Interviewer: The target is a glutathione S-transferase from Magnoliopsida.

Target sequence: MADEIKLLRLWASPFCQRVELALKLKGLQYQLIDEDIWNKSELLLQSNPVHKKVPVLFHNGNAIAESFVIMEYIDETWKHTPLLPKHPHGRANARFWANFVDEKVTIRCECFLLV

Starting minibinder: PSDIEEVLEVLEEIQPDGILYELALLIAAGSFFAASMDEVEDEEEIEALDRIMTVILKNLKKLKEKYGSEVLEELYEEFEELYEEFERKYQ

Co-folded model of the target and the binder:
Amino acid sequence: MADEIKLLRLWASPFCQRVELALKLKGLQYQLIDEDIWNKSELLLQSNPVHKKVPVLFHNGNAIAESFVIMEYIDETWKHTPLLPKHPHGRANARFWANFVDEKVTIRCECFLLV
Amino acid sequence: PSDIEEVLEVLEEIQPDGILYELALLIAAGSFFAASMDEVEDEEEIEALDRIMTVILKNLKKLKEKYGSEVLEELYEEFEELYEEFERKYQ
Repeated sequence: MADEIKLLRLWASPFCQRVELALKLKGLQYQLIDEDIWNKSELLLQSNPVHKKVPVLFHNGNAIAESFVIMEYIDETWKHTPLLPKHPHGRANARFWANFVDEKVTIRCECFLLV
Repeated sequence: PSDIEEVLEVLEEIQPDGILYELALLIAAGSFFAASMDEVEDEEEIEALDRIMTVILKNLKKLKEKYGSEVLEELYEEFEELYEEFERKYQ
């Protein structure tokens, strides 16, 4: 059975761009659903009611939010061509620096775009 | 240190293990570069921005050669075009 993959995203968001890159590197086919930051859709509000932000990945109808959560889900679900560290220390270190980058770098850009 | 110098330090000292985390860093730094290039005021910050993109392009080149991916080639070209725009602005 083929997997159904949809990504609710904003084209300019680095959070969304990292998820798209993960899907492309895994060679997965997916549908893009564009979100309007000025008029949040019912789909967004239902699928990510806590943060009400993109990206949201739909895999066979199941919604998954938060870009790094989505990226880890993708790598764990489709195991060919591993894109993340295997051993626990490497994974912990990578997560630490990913969070640091988001706090110090990424958020400076997203506040401008995603109000 | 300024925000620009902090981003440069992250790029120079931190090489996350795993391609997705490294790409997330490089994309974030590229977005930061794009947002900053219109706001920078002094020569020291302009030089730091130049080094940021140089590091981004160097690391992204290594990744695209290692993985041989058209996706990474396209990303590299996008950042290269942004760097050319920066160079034209500040020479």

Designer: All the structures and binding changes here are computed predictions, with nothing measured in the lab.

Interviewer: Is the Y21W+L75D mutant predicted to bind more tightly than the starting design?

Designer: No, less tightly, so the starting design remains the parent. In the binder's second helix, Tyr21 hydrogen-bonds to the target's Glu72 and rests against Phe68, Leu84, Ala94 and Ala98. Tryptophan keeps only the alanines. In the fourth helix, Asp75 brings a charge to the fringe of the target's Leu21, which the old leucine only grazed. Either mutation could be responsible.

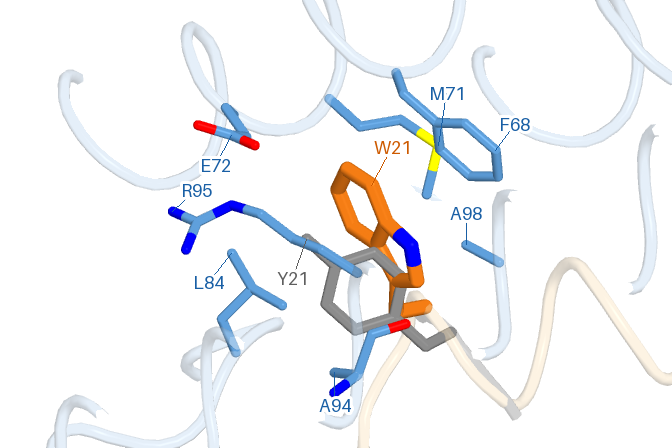
Y21W near the target's Phe68, Glu72, Ala94 and Ala98, with the old side chain gray, the new one orange and target residues blue. Dashes in these pictures mark polar contacts in a single prediction; the text counts only contacts that most of the models share.

Interviewer: How would you categorise the predicted effect of V71F?

Designer: Strongly affinity-reducing. The binder's Val71, in the fourth helix, sits against the target's Leu21 and Lys24. With phenylalanine there, no reliable binding pose emerges, perhaps because the ring needs more room than this spot offers.

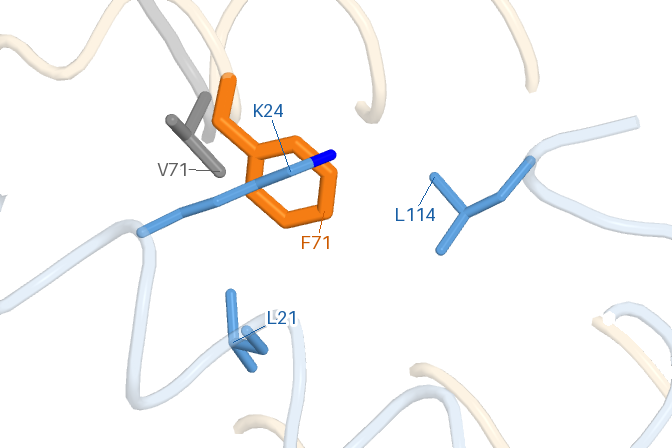
V71F beside the target's Leu21, Lys24 and Leu114.

Interviewer: Which direction does predicted binding move with G18H+A35M?

Designer: Upward, and this mutant becomes the parent. Gly18, in the loop before the binder's second helix, only brushes the target, whereas histidine lies against its Pro85 and Ala94. Further along, Ala35 has no stable contact, but methionine reaches the target's Cys109. The binder's Tyr21 also picks up the target's Trp97 while giving up Phe68 and the hydrogen bond to Glu72. Both new side chains plausibly fill empty space, though their contributions can't be separated.

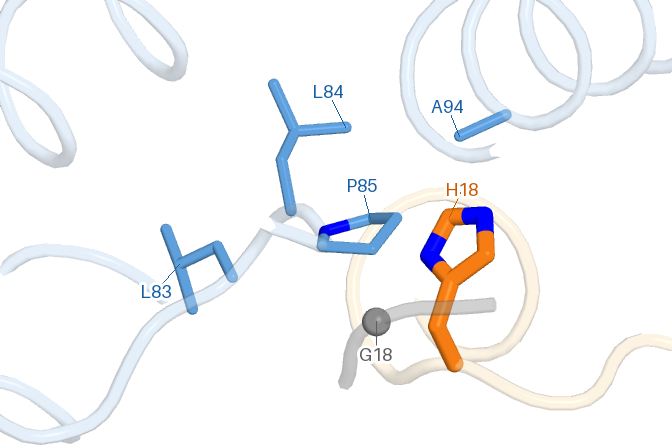
G18H beside the target's Leu83, Leu84, Pro85 and Ala94.

Interviewer: Should L25I bind more tightly than this new parent?

Designer: No, it is predicted to bind less tightly. Leu25, in the binder's second helix, rests on the target's Val101. Isoleucine keeps that and adds Trp97, but the binder's Glu6 and Val10 lose their packing against the target's Arg108 and Val105. Branching close to the backbone may shift how the helices sit.

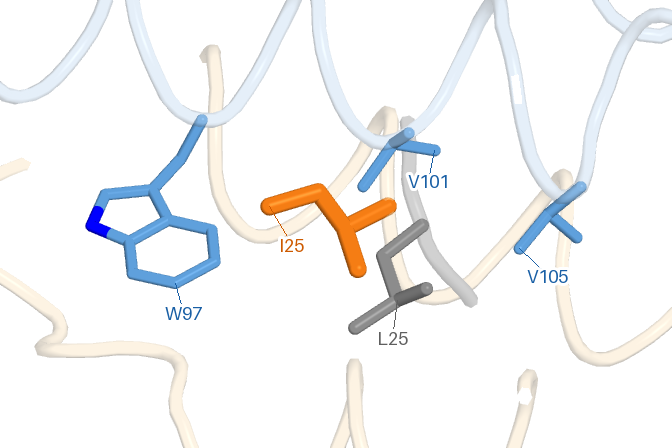
L25I with the target's Trp97, Val101 and Val105.

Interviewer: What category does F32Y fall into?

Designer: Affinity-neutral in the prediction, so the parent keeps Phe32. This second-helix residue lies against the target's Arg108, and tyrosine does the same. The ring seems to supply the contact, with the hydroxyl adding little.

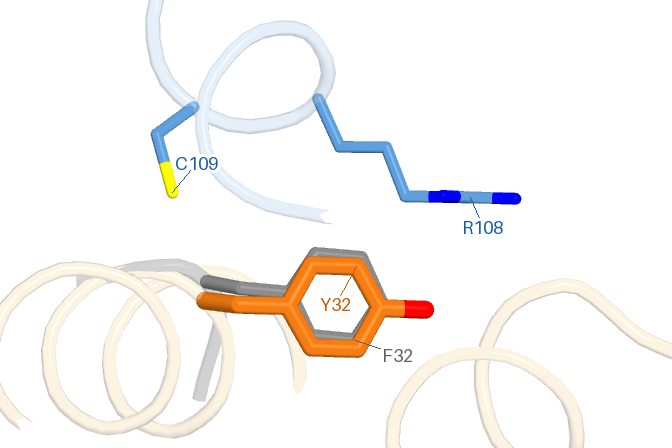
F32Y next to the target's Arg108 and Cys109.

Interviewer: Where does V10D+L23I take binding?

Designer: Sharply downward, by the prediction. Val10, in the binder's first helix, covers the target's Phe100, Lys104 and Val105, and aspartate loses Val105. In the second helix, Ile23 keeps leucine's contact with the target's Leu21 and adds Arg18, Leu25 and Met71. I suspect the cost of putting a charge on a largely greasy patch, but neither mutation appears alone.

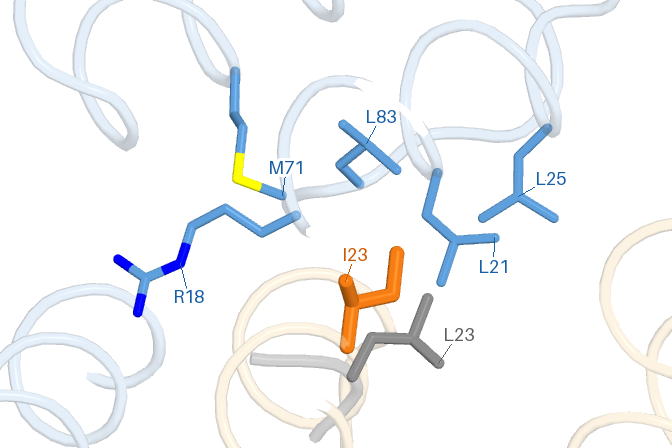
L23I among the target's Arg18, Leu21, Leu25, Met71 and Leu83.

Interviewer: Does L23K give tighter binding than the parent?

Designer: No, predicted binding is far weaker. The binder's Leu23 meets the target's Leu21, a good match of hydrocarbon surfaces. With lysine, the binder has no trustworthy placement. Burying a charged amine there is probably too costly.

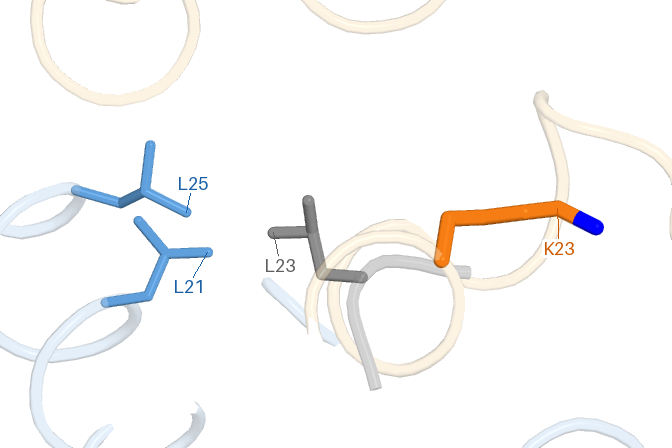
L23K near the target's Leu21 and Leu25, with the mutant laid onto the parent's pose.

Interviewer: How does H18N+L25I classify?

Designer: As affinity-reducing, in the model. In the binder's loop, asparagine keeps histidine's contact with the target's Pro85 but misses Ala94, while Ile25 stays on the target's Val101. The binder's Tyr21 regains its hydrogen bond to the target's Glu72, as it also does with L25I alone, so that bond is no guarantee of improvement. Since L25I is unfavorable by itself, Asn18 can't be singled out.

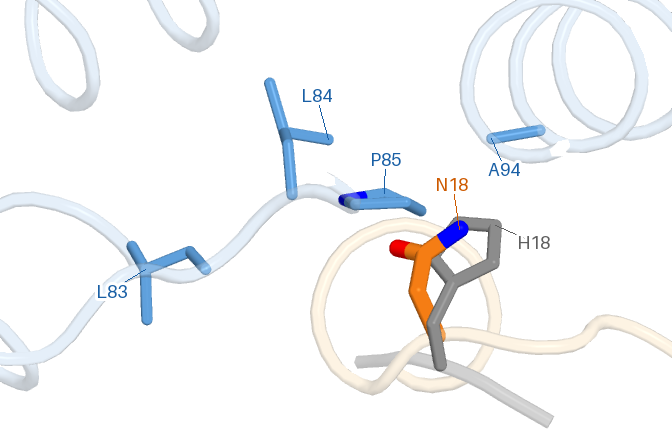
H18N beside the target's Leu83, Leu84, Pro85 and Ala94.

Interviewer: Which way does binding go with A28R?

Designer: The prediction drops steeply. Ala28, midway along the binder's second helix, tucks against the target's Val105 and Thr106. Arginine leaves no dependable pose, which suggests that a long, charged side chain can't fit where that methyl group sits.

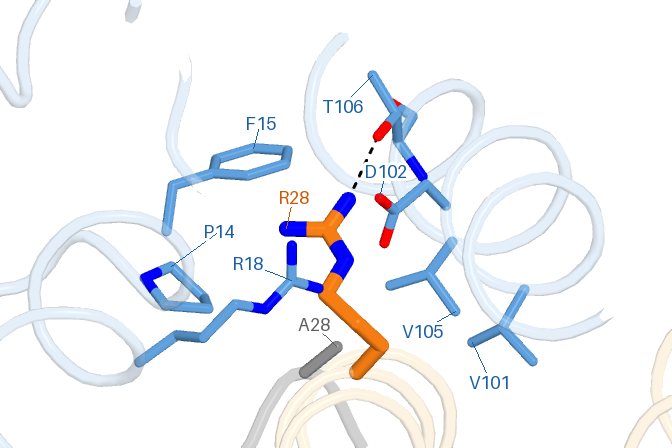
A28R amid the target's Pro14, Phe15, Arg18, Val101, Asp102, Val105 and Thr106.

Interviewer: Would I27M hold the target more tightly than the parent does?

Designer: No, less tightly, according to the model. The binder's Ile27, also in the second helix, touches the target's Pro14, Gln17, Arg18 and Leu21. Methionine retains only Gln17 and Leu21, and the binder's Ser31 comes away from the target's Pro14 too. Both side chains are hydrophobic, so the compact, branched shape probably matters.

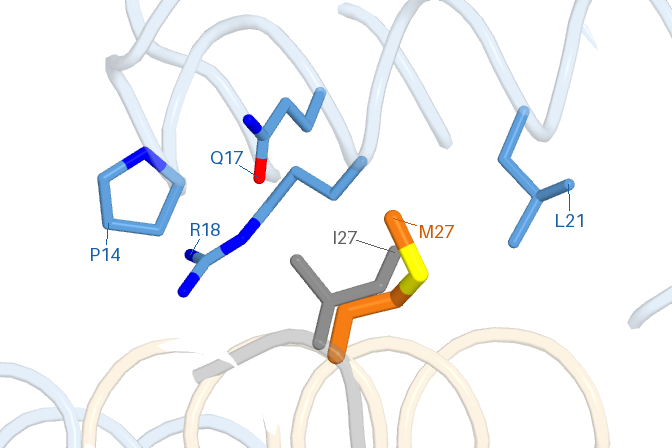
I27M facing the target's Pro14, Gln17, Arg18 and Leu21.

Interviewer: Is Y21Q+I27R affinity-enhancing, reducing or neutral?

Designer: It is predicted to be affinity-reducing. The binder's Gln21 keeps tyrosine's contact with the target's Trp97 and adds Ala94. Its Arg27 hydrogen-bonds to the target's Gln17 but, like methionine, loses Pro14 and Arg18. The new bond may not repay the lost packing, although removing the aromatic ring at position 21 could also contribute.

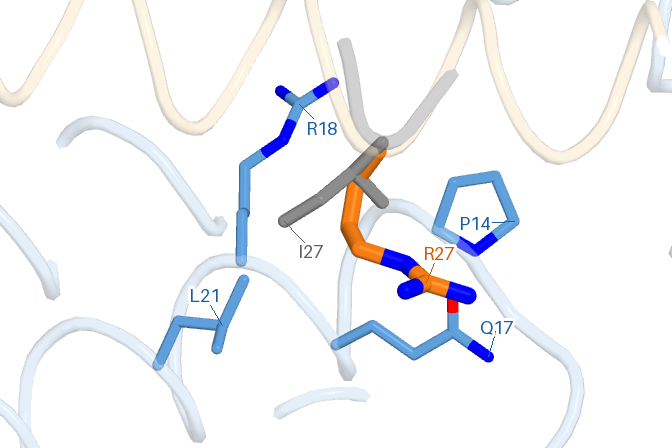
I27R with the target's Pro14, Gln17, Arg18 and Leu21.

Interviewer: In which direction does I19A+F32S push binding?

Designer: Far downward in the prediction, and the binder adopts a different pose. Ile19, at the start of its second helix, leans on the target's Leu83, while alanine finds no lasting contact. Ser32 touches the target's Pro14 instead of the Arg108 that phenylalanine covered. Shrinking both side chains may remove supports that orient the helix, but I can't divide the effect between them.

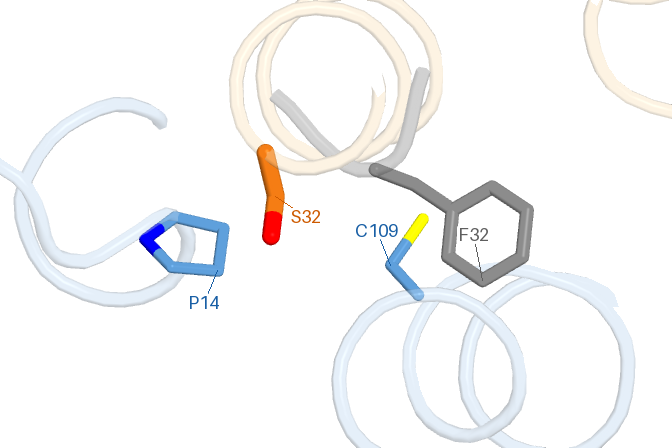
F32S near the target's Pro14 and Cys109, with the parent laid onto the mutant's pose.

Interviewer: Is Y67L expected to bind more tightly than the parent?

Designer: Yes, more tightly, and it is carried forward as the new parent. Tyr67, in the binder's third helix, has no consistent target contact. Leucine just skims the target's Leu25, and the binder's Leu23 now settles against that residue as well. The direct contact is slight, so the benefit may come from letting neighboring hydrophobic side chains fit together better.

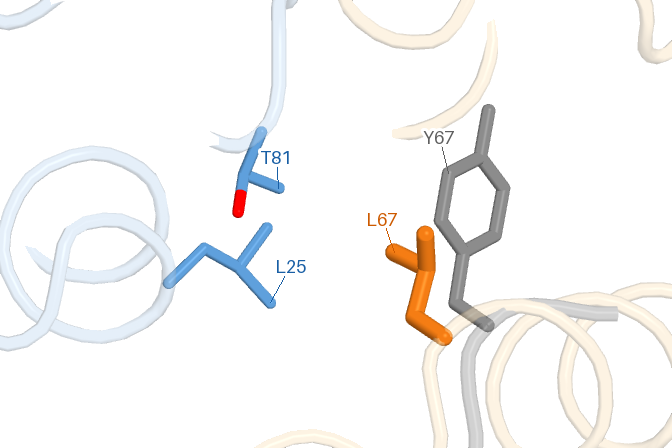
Y67L near the target's Leu25 and Thr81.

Interviewer: How would you class L25I+I56M?

Designer: As strongly affinity-reducing, by the calculation. The binder's residue 25 stays on the target's Val101, and residue 56, in the third helix, has no regular target contact as isoleucine or methionine. The binder's Leu72 loses the target's Leu21, while its Val71 gains the target's Leu25. L25I is unfavorable in the earlier parent too, but these contacts don't explain so large a drop.

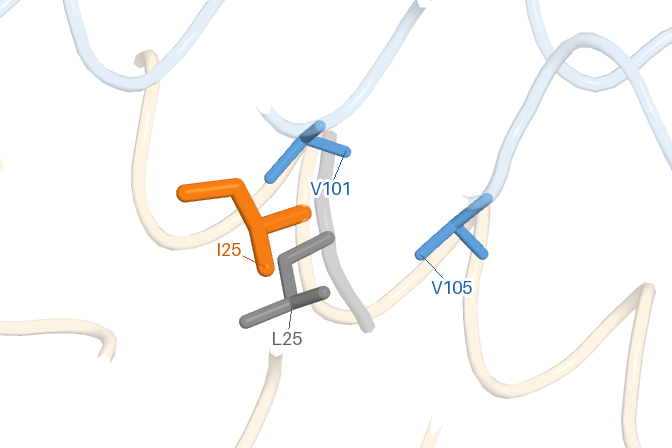
L25I beside the target's Val101 and Val105.

Interviewer: Does V55A move binding up or down?

Designer: Neither; the prediction stays about flat, and the parent keeps Val55. This third-helix position lies away from the target with either side chain. The binder's Pro16 and His18 pick up the target's Trp97 and Asn93, respectively, without evident benefit.

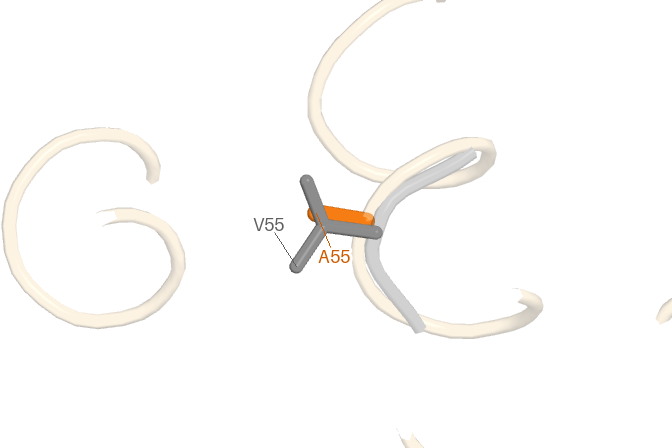
V55A, with no target residue close enough to be drawn.

Interviewer: Does M35I bind more tightly than the parent?

Designer: No, it is modelled as binding less tightly. Met35, late in the binder's second helix, touches the target's Cys109. Isoleucine keeps that and adds Phe112, so the contacts don't account for the decline. Methionine's flexibility, or its greater comfort in a helix, may matter.

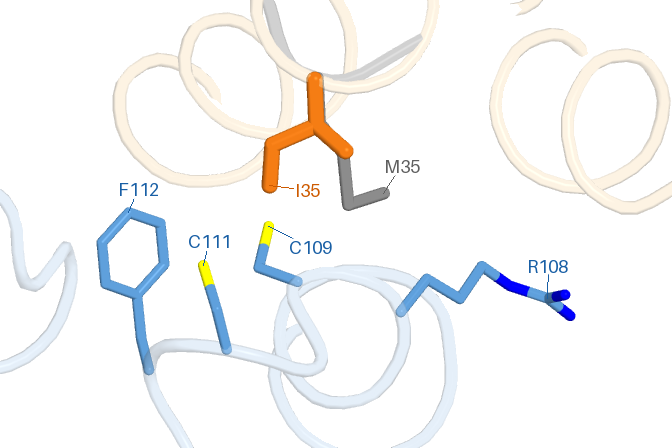
M35I with the target's Arg108, Cys109, Cys111 and Phe112.

Interviewer: Which category fits V71A?

Designer: Affinity-neutral, as computed, so Val71 stays in the binder. Alanine touches the target's Lys24 just as valine does. Taken with the phenylalanine mutant, this suggests a position that can spare some bulk but has no room for a large ring.

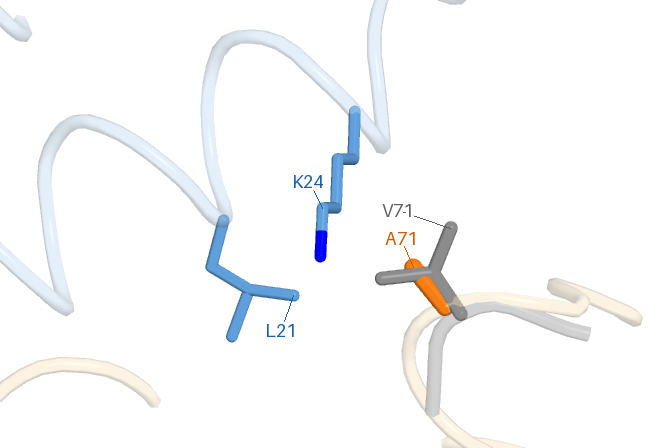
V71A beside the target's Leu21 and Lys24.

Interviewer: Which way does H18S+A28L shift binding?

Designer: Downward, the model predicts. In the binder's loop, serine keeps the target's Pro85 but trades Ala94 for Leu84. Leu28 keeps alanine's contact with the target's Val105, loses Thr106, and reaches Pro14, Phe15, Asp102 and Phe112. Meanwhile the binder's Leu20, Tyr21 and Leu23 lose the target's Phe68, Trp97 and Leu25, respectively. The larger residue may be nudging the helix out of place, though losing histidine could also hurt.

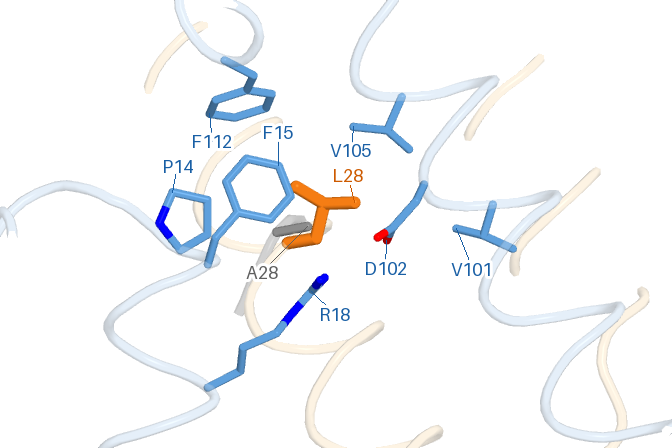
A28L among the target's Pro14, Phe15, Arg18, Val101, Asp102, Val105 and Phe112.

Interviewer: Which design comes out best overall?

Designer: The one carrying G18H+A35M+Y67L. It is predicted to bind far better than the starting design, with a confidently modelled interface.

Final sequence: PSDIEEVLEVLEEIQPDHILYELALLIAAGSFFAMSMDEVEDEEEIEALDRIMTVILKNLKKLKEKLGSEVLEELYEEFEELYEEFERKYQ

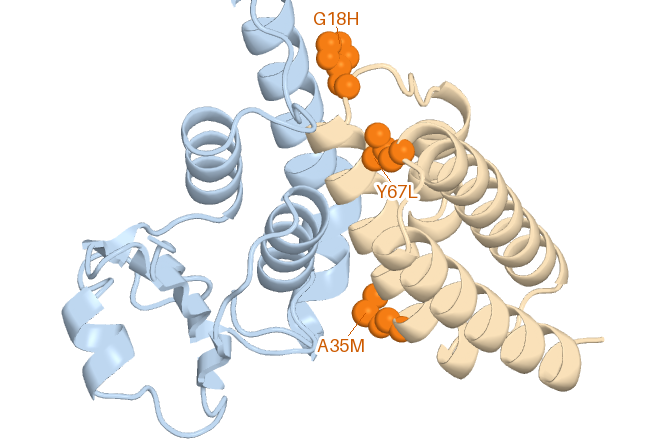
The whole final complex, with the target pale blue, the binder pale orange and the side chains that differ from the start as orange spheres.

Interviewer: What does this target want from a binder?

Designer: The predictions favor a closely fitted, mostly hydrophobic face, centered on the binder's second helix. There, Ile19 and Leu20 meet the target's Leu83, with Leu20 also making a backbone hydrogen bond to it and touching Phe68, Met71 and Leu84. The binder's Tyr21 rests on the target's Trp97 and Ala98. Leucine suits binder positions 23 and 25, branched isoleucine suits 27, and small alanine suits 28. Either phenylalanine or tyrosine serves at 32, against the target's Arg108.

Around that center, the binder's Asp3 and Glu6 form salt bridges with the target's Arg108, and its Val7 and Val10 cover the target's Val105, though none of these is tested alone. The predictions also favor the binder's His18 and Met35 as a pair, reaching the target's Pro85, Ala94 and Cys109, along with leucine at binder position 67 and a small side chain at 71.

They disfavor lysine at binder position 23, arginine at 28, phenylalanine at 71, methionine at 27, and isoleucine at 25 or 35. Charge at 10 and shrinking 19 and 32 also look risky, on evidence from paired mutations. Several mutants gain contacts yet lose predicted affinity, so a side chain's fit with the rest of the interface seems to matter more than how much it touches.